Binding this site on the HTH-type transcriptional repressor AcnR, from Actinomycetes, meant covering a chemically mixed surface. Glutamates lay among nonpolar side chains and exposed loop backbone, so a binder had to make close nonpolar contact while accommodating charges and hydrogen-bonding groups.

Target sequence: MSSPTPERKGQRTRQRILSASRRVFAEVGYEKATIRGIAAAADVDKSSVIQYFGSKSNLFREAVSWTIPVEELTMPNPAETAENYLRGLLSGWAAEPNGPMAVLLRNSMTSEDALELLREQVTDHAVSSVAATIEQPDARLRAALLSAVLMGIASQRYLLQMPDLAAASDDEIVALMSPLLTALISGENA

Starting binder, a 64-residue minibinder: SIPESEIPKSEKELEVAIMAKIFELQSDSQNGGILSPEARRELAEEIAQLKRAYEESKAAEASQ

Backbone model:
């Protein structure tokens, strides 16, 4: 096995900065976060952060970027697709409390720049990719409603810790919500 | 590709395995992409392989 190339070593340092930045953005918010503070949290020089990302704005955009693996989540049975969306969402948020979407949602409450980015990522990426898999009329609206429901469940359960949603099991949430999401994906319009 | 002997047999185990692989793919994308294009393609093929086994498991249970 050859030693890691400079490019691969750079990718590991880049990831360390991204992970540290998410913690910092979650702790103090986008507006109060500094490149110096992020560099300290990542145990790198400030110059390395600037070299890899250029600015706090670029770093934030990349740190909170996410994709939805819609092809992998999609099953021949729409009910199974709905369950995959729900379980993927719930397990992802539980496993990564400072994951990209969680950090972006937190910061969107206090930063106009973060709010604009949230709108962009939801509209241009999440809604568009989900809509491409929906064969029903109003595919974009159906995808937007699916996104709204999923974000509402996740934010109320994990960010806001609303008592009823925080206490509910994943299985209870999936059982109650799966039929509704199935209808969004595959139901006919009236 | 996943060796046949390592493919889970039950519906529940397959569901868990599929979700774990999807999470791995999504996490790599979110963290700047350490996986080579070749490794990402293999991960996607493994997910497809598990999905086929899942559908086969469902078909076998439906025929009982």
């Amino acid at each position: 096995m050859s030693s890691p190339t400079p490019e691969r070593k750079g990718q590991r340092t880049r990831q360390r900065i991204l992970s540290a930045s998410r913690r910092v953005f979650a702790e103090v918010g986008y507006e109060k976060a500094t490149i110096r503070g992020i560099a300290a949290a990542a145990d790198v020089d400030k110059s390395s952060v600037i070299q890899y990302f250029g600015s706090k704005s670029n770093l934030f955009r990349e740190a909170v970027s996410w994709t939805i693996p819609v092809e992998e989540l999609t099953m021949p049975n729409p009910a199974e697709t709905a369950e995959n969306y729900l379980r993927g969402l719930l397990s992802g948020w539980a496993a990564e409390p400072n994951g990209p979407m969680a950090v972006l949602l937190r910061n969107s409450m206090t930063s106009e720049d973060a709010l604009e980015l949230l709108r962009e990522q939801v509209t241009d990426h999440a809604v568009s990719s989900v809509a491409a898999t929906i064969e029903q009329p109003d595919a974009r609206l159906r995808a937007a409603l699916l996104s709204a429901v999923l974000m509402g469940i996740a934010s109320q359960r994990y960010l806001l810790q609303m008592p009823d949603l925080a206490a509910a099991s994943d299985d209870e949430i999936v059982a109650l919500m799966s039929p509704l999401l199935t209808a969004l994906i595959s139901g006919e319009n009236a | 590709s996943i060796p046949e002997s390592e493919i889970p047999k039950s519906e529940k185990e397959l569901e868990v395995a599929i979700m774990a692989k999807i999470f791995e793919l999504q996490s790599d994308s979110q963290n700047g992409g350490i996986l080579s294009p070749e490794a990402r393609r293999e991960l996607a093929e493994e997910i497809a392989q598990l999905k086929r086994a899942y559908e086969e498991s469902k078909a076998a249970e439906a025929s009982q």

All structures and outcomes here were computed by structure prediction, and none was tested experimentally. Each variant was built on the best design so far, the incumbent, and compared with it. Substitutions were always in the binder, and the residues named as their contacts belong to the target.

The first variant, M19Y, replaced a methionine in the binder's first helix that lay against target N84 and R87. Taken alone, it was predicted to bind less tightly than the incumbent. The model could not place it reliably, leaving its contacts unknown. A rigid aromatic ring may have fitted poorly where a flexible methionine could adapt.

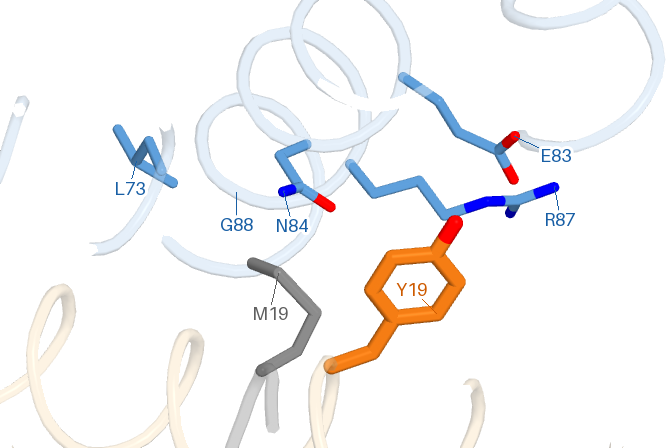
M19Y near target L73, E83, N84, R87 and G88, with the old side chain in gray, the new one in orange and target residues in blue. Dashes in these pictures mark polar contacts in a single prediction; the description keeps to bonds found in a majority of the models.

Y54G removed a tyrosine in the second helix that rested on target M75 and E80 and hydrogen-bonded to E80. The modelled interaction was weakened, and no dependable arrangement of the complex emerged. Glycine offers neither a ring nor a hydroxyl and tends to destabilize helices, any of which could have mattered.

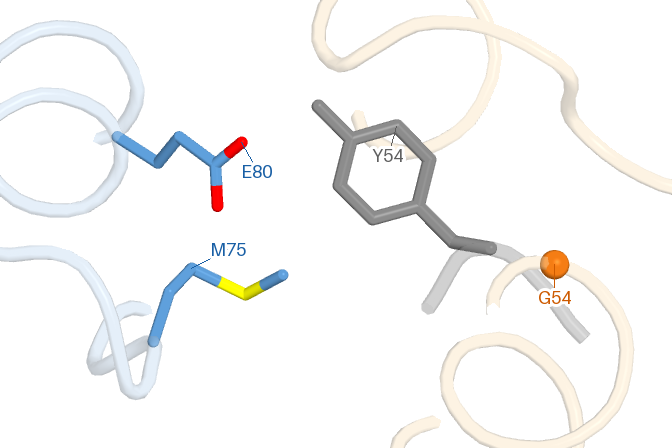
Y54G laid onto the earlier design's pose, with target M75 and E80.

I22T changed a first-helix isoleucine that nestled against target E72 and L73. Predicted binding was much weaker than the incumbent's, and the binder's position became uncertain. Threonine is branched like isoleucine but smaller and polar, so it probably covered this patch poorly.

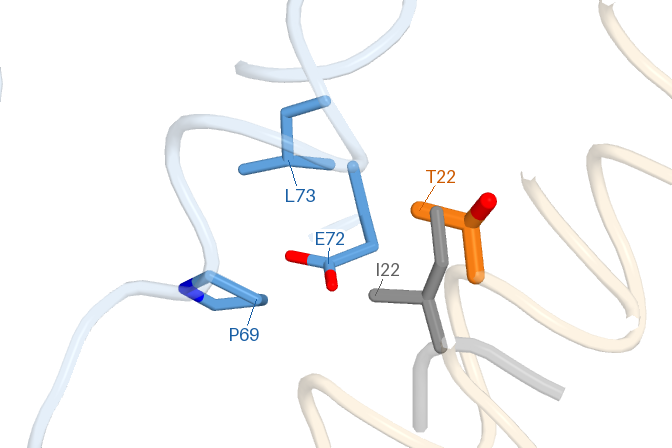
I22T with target P69, E72 and L73.

K51L replaced a second-helix lysine that hydrogen-bonded to the backbone of target E71, E72 and T74 and leaned on E72 and M75. In the prediction it seemed to hurt binding badly, and no trustworthy placement was found. Leucine is nonpolar like the lysine's stem, but lacks the ammonium tip that presumably satisfied the target's backbone carbonyls.

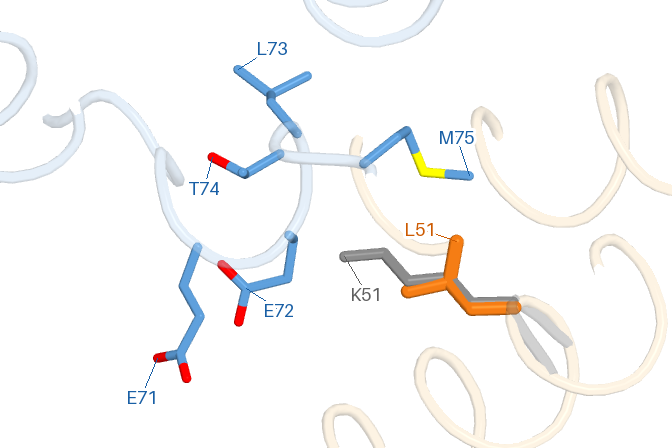
K51L laid onto the earlier design's pose, with target E71, E72, L73, T74 and M75.

E15R reversed the charge of a first-helix glutamate that sat close to the like-charged target E83. With it applied, computed binding went up sharply, and the variant became the incumbent. The arginine lay along target E80 and hydrogen-bonded to that residue's backbone and to N84, although binder N31 lost a backbone hydrogen bond to target Q15. Trading repulsion for a long, positive hydrogen-bond donor likely suited this acidic patch.

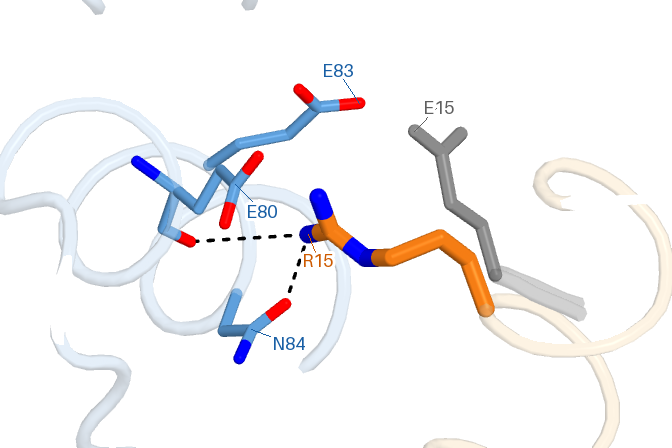
E15R with target E80, E83 and N84.

The next variant combined R15P, at the arginine touching target E80 and N84, with E55R, at a second-helix glutamate that rested on target P76 near the negative charge of E80. Together they were a large setback for predicted binding, and the complex could not be modelled with confidence. Proline removes the arginine's hydrogen bonds and disrupts helices, making it the likelier culprit, but the effect of E55R was not isolated.

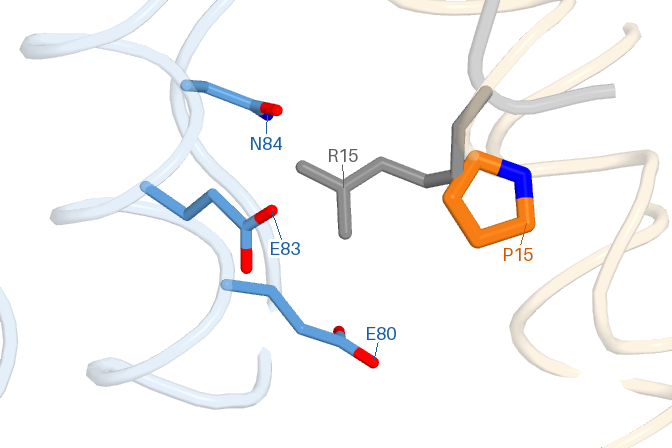
R15P with target E80, E83 and N84.

S29Y enlarged a first-helix serine that had no consistent contact with the target. The variant was expected to bind about as tightly as the incumbent and was not kept. The tyrosine reached target T67, while binder R15 stopped lying against target E80. The added contact may have been too peripheral to help, or offset by that loss.

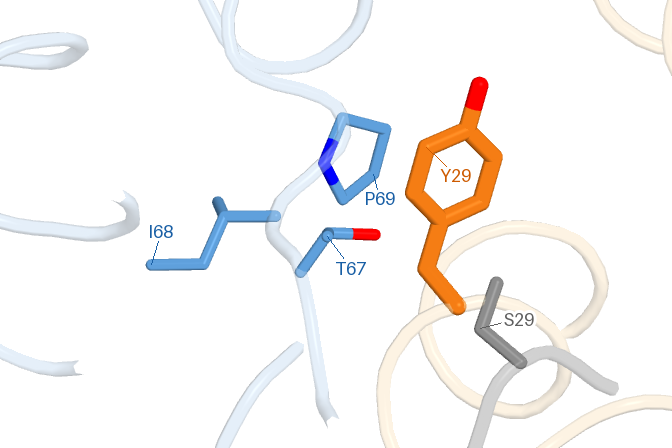
S29Y with target T67, I68 and P69, the old binder laid onto the new pose.

Q30N shortened a first-helix glutamine that touched target W66 and P100 and hydrogen-bonded through its own backbone to R22. The predicted interaction was strengthened, and the substitution was carried forward. Asparagine retained the R22 bond and the P100 contact but no longer touched W66. The shorter amide may have fitted more comfortably, though the contacts alone did not explain the gain.

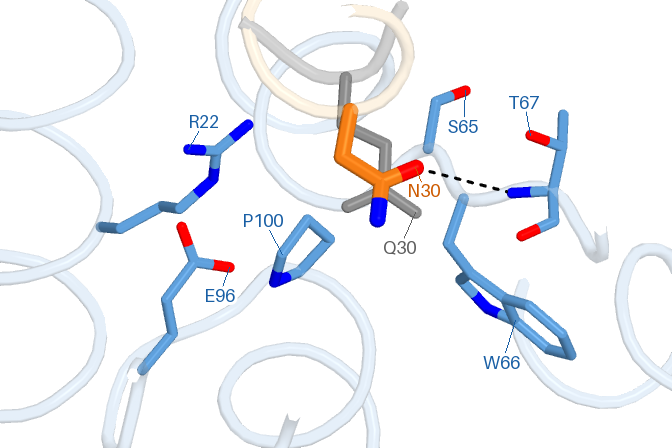
Q30N with target R22, S65, W66, T67, E96 and P100.

S57A altered a second-helix serine that stayed clear of the target. Modelled binding was on par with that of the incumbent, which remained in place. Alanine made no lasting contact either, as might be expected of a small change away from the interface. Elsewhere, binder S27 gained a hydrogen bond to target E96 without evident benefit.

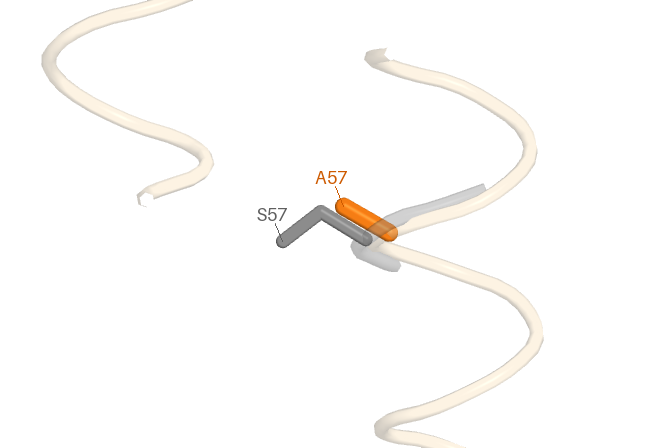
S57A, with no target residue close enough to be drawn.

E55V replaced the glutamate that rested on target P76 and sat near the like charge of E80. It seemed to hurt computed binding. Valine kept the P76 contact and removed the apparent repulsion, so the contacts did not account for the loss. One possibility is that valine, with its branch close to the backbone, suited the helix less well.

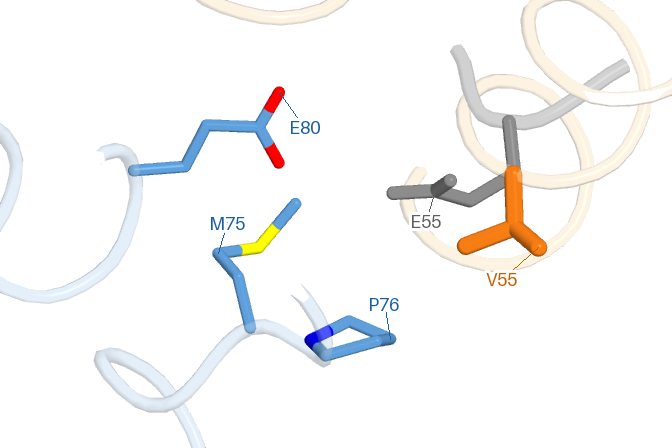
E55V with target M75, P76 and E80.

R15E restored the original glutamate. In the incumbent, the arginine by then formed a salt bridge with target E83 in addition to its contacts with E80 and N84. With the reversal, predicted binding went down. Those interactions disappeared and a negative charge again faced E83, supporting the inference that this patch preferred a positive partner.

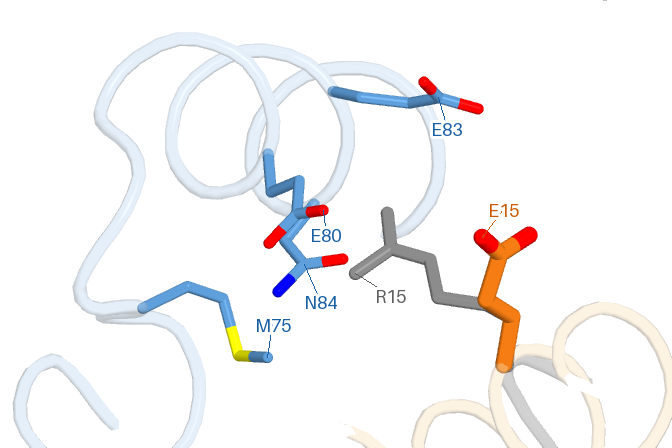
R15E with target M75, E80, E83 and N84.

S27F and N30T were introduced together in the first helix, where the serine only grazed target E96 and the asparagine touched P100 and bonded through its backbone to R22. The pair was a setback for modelled binding. Phenylalanine settled against E96 and threonine kept the asparagine's contacts, while binder R15 lost its hydrogen bond to the backbone of target E80. A nonpolar ring beside a carboxylate or a branched residue in the helix could have been responsible, but the two effects were not separated.

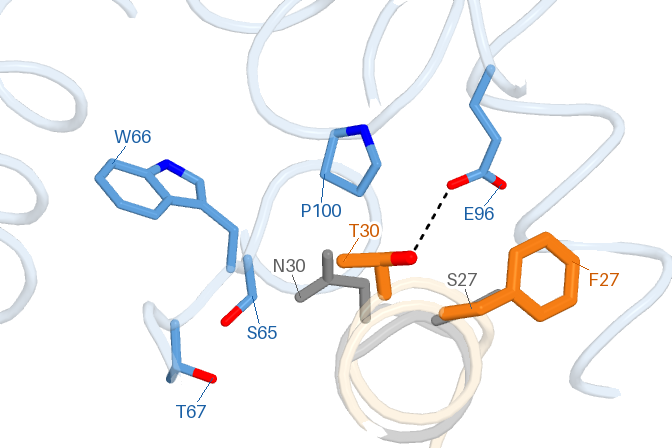
N30T and S27F with target S65, W66, T67, E96 and P100.

Y54H put a smaller ring in place of the tyrosine that covered target M75 and E80 and hydrogen-bonded to E80. This variant was predicted to bind far less tightly than the incumbent. Histidine still touched M75 and bonded to E80, but no longer lay against the latter. Binder E11 also came near the like-charged target E80, and binder R15 lost its bond to that residue's backbone. Considered alongside Y54G, this suggested that tyrosine's size and reach mattered, and that a hydrogen bond alone was insufficient.

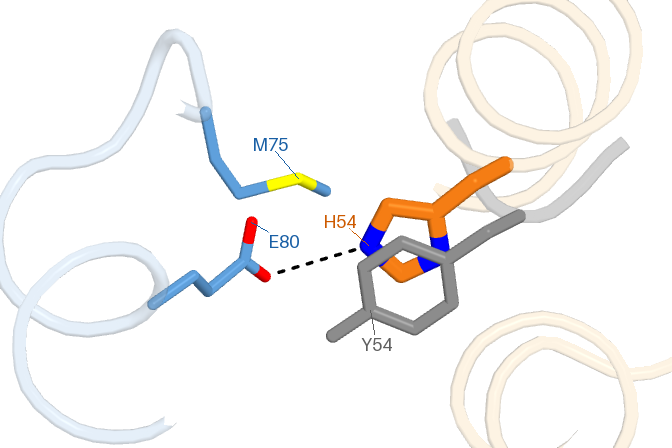
Y54H with target M75 and E80.

I34L changed an isoleucine in the binder's loop that, in the incumbent, touched target Q11 and R12 and made a backbone hydrogen bond to R8. The computed interaction was preserved, and the incumbent stayed. Leucine touched Q11, R12 and Q15 without the R8 bond, so the loop apparently accepted either shape. Binder R15 again lost its bond to the backbone of target E80, making that loss a doubtful sole explanation for the two preceding results.

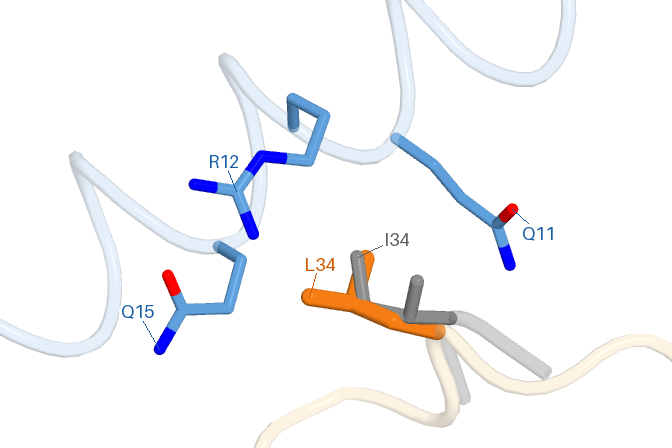
I34L with target Q11, R12 and Q15.

I34V was paired with K51N, shortening both the loop residue beside target R8, Q11 and R12 and the lysine that touched M75 and bonded to the backbone of E71, E72 and T74. Much weaker binding was predicted. Valine only brushed Q11 and Q15, and asparagine kept M75 but none of the lysine's hydrogen bonds. Binder I47 and E55 came away from target E72 and P76, respectively, while binder F23 and S27 gained contact with target E96. Given K51L, losing the lysine was the likelier cause, although I34V may have contributed.

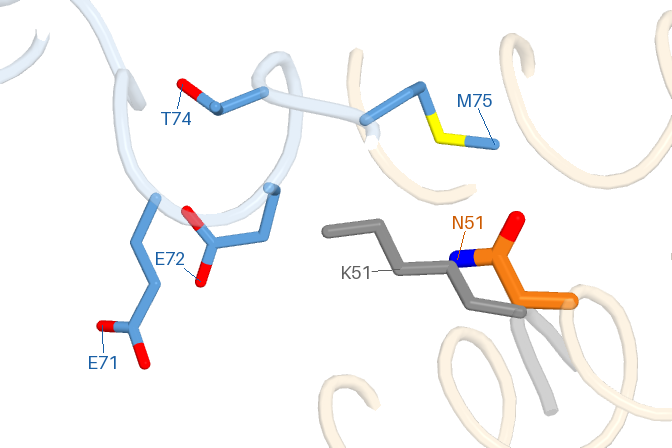
K51N with target E71, E72, T74 and M75.

K51A cut the same lysine back to a methyl group, with no other change. It seemed to hurt predicted binding severely, and the model settled on no reliable complex. Leucine, asparagine and alanine all lacked a long chain with a positive tip, which was probably what this stretch of target backbone required.

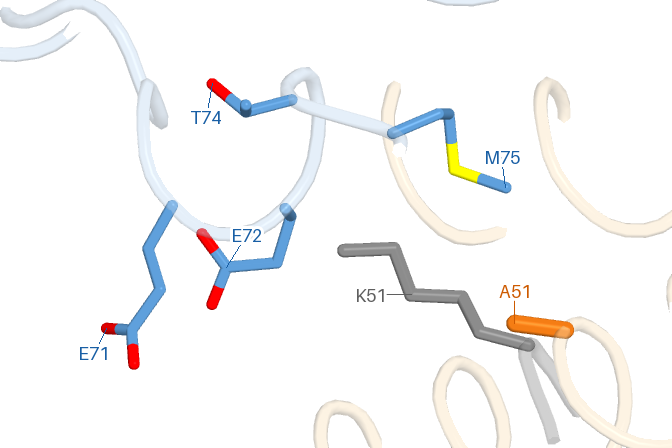
K51A with target E71, E72, T74 and M75.

S36R replaced a loop serine that made only glancing contact with target R8. With it applied, modelled binding stayed flat, and the substitution was not retained. The arginine found no steady partner and presumably remained in solvent, where the added charge had little effect.

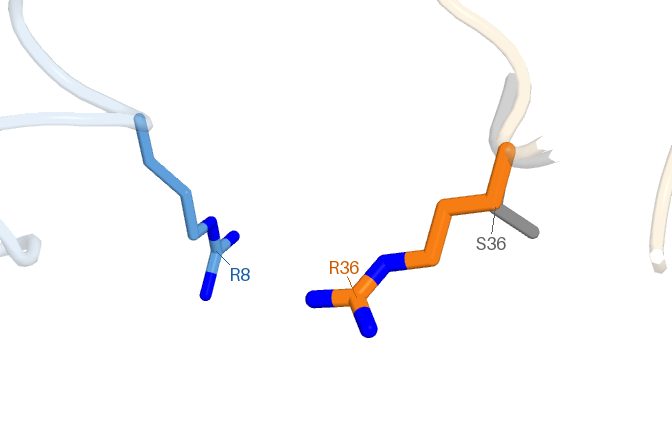
S36R with target R8.

F23L and A44K were made together. In the incumbent, the first-helix phenylalanine lay over target G92 and A95, and the second-helix alanine scarcely reached E72. The pair was an improvement for predicted binding and was kept. Leucine sat against G88 and S91 instead, while lysine still only skimmed E72. Binder M19 gained contact with target G88, and binder S27 hydrogen-bonded to target E96. The smaller leucine may have let the helices sit closer, and lysine may have added attraction to the acidic surface, but neither was tested alone.

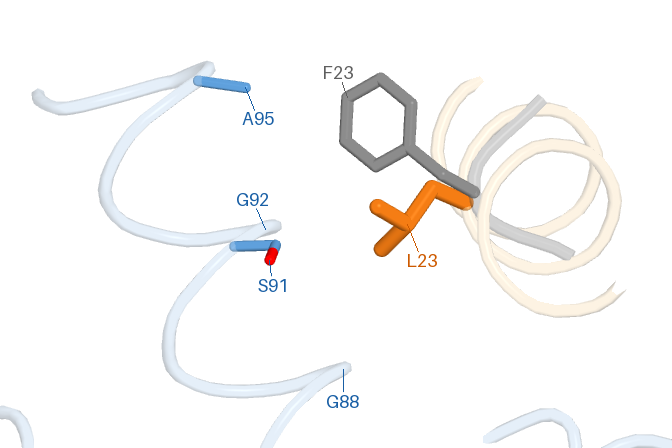
F23L with target G88, S91, G92 and A95.

That variant was the best overall, carrying E15R, Q30N, F23L and A44K. It was predicted to bind far better than the starting design, and its interface was modelled with confidence.

Final binder: SIPESEIPKSEKELRVAIMAKILELQSDSNNGGILSPEARRELKEEIAQLKRAYEESKAAEASQ

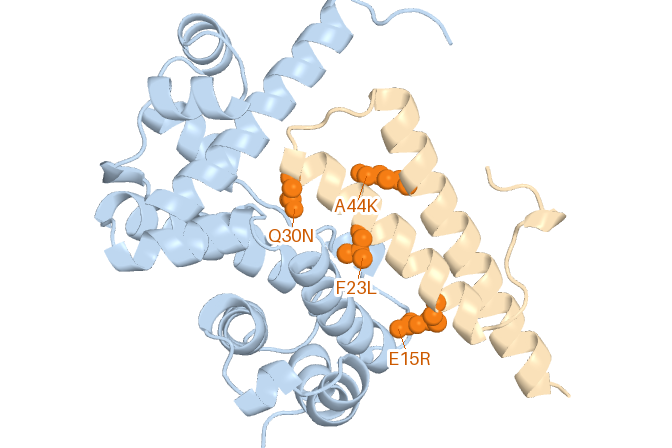
The whole final complex, with the target in pale blue, the binder in pale orange and side chains that differ from the start as orange spheres.

The predictions favored long, positive side chains where they had specific partners: arginine at binder position 15, against target E80, E83 and N84, and lysine at 51, reaching the backbone of target E71, E72 and T74. They also favored tyrosine at binder position 54, covering target M75 and bonding to E80, which binder K58 engaged through a salt bridge throughout the comparison of start and finish. Along the first helix, they preferred methionine at 19 over tyrosine, isoleucine at 22 over threonine, and asparagine at 30 over glutamine. Leucine at 23, facing target G88 and S91, was favored in combination with lysine at 44. Binder positions 29, 34, 36 and 57 tolerated the single substitutions tried without a predicted gain.

The changes to avoid, on these predictions, were a negative charge at binder position 15, loss of the lysine at 51, and smaller side chains at 22 or 54. Valine at 55 was also disfavored, even though it removed a like charge from beside target E80.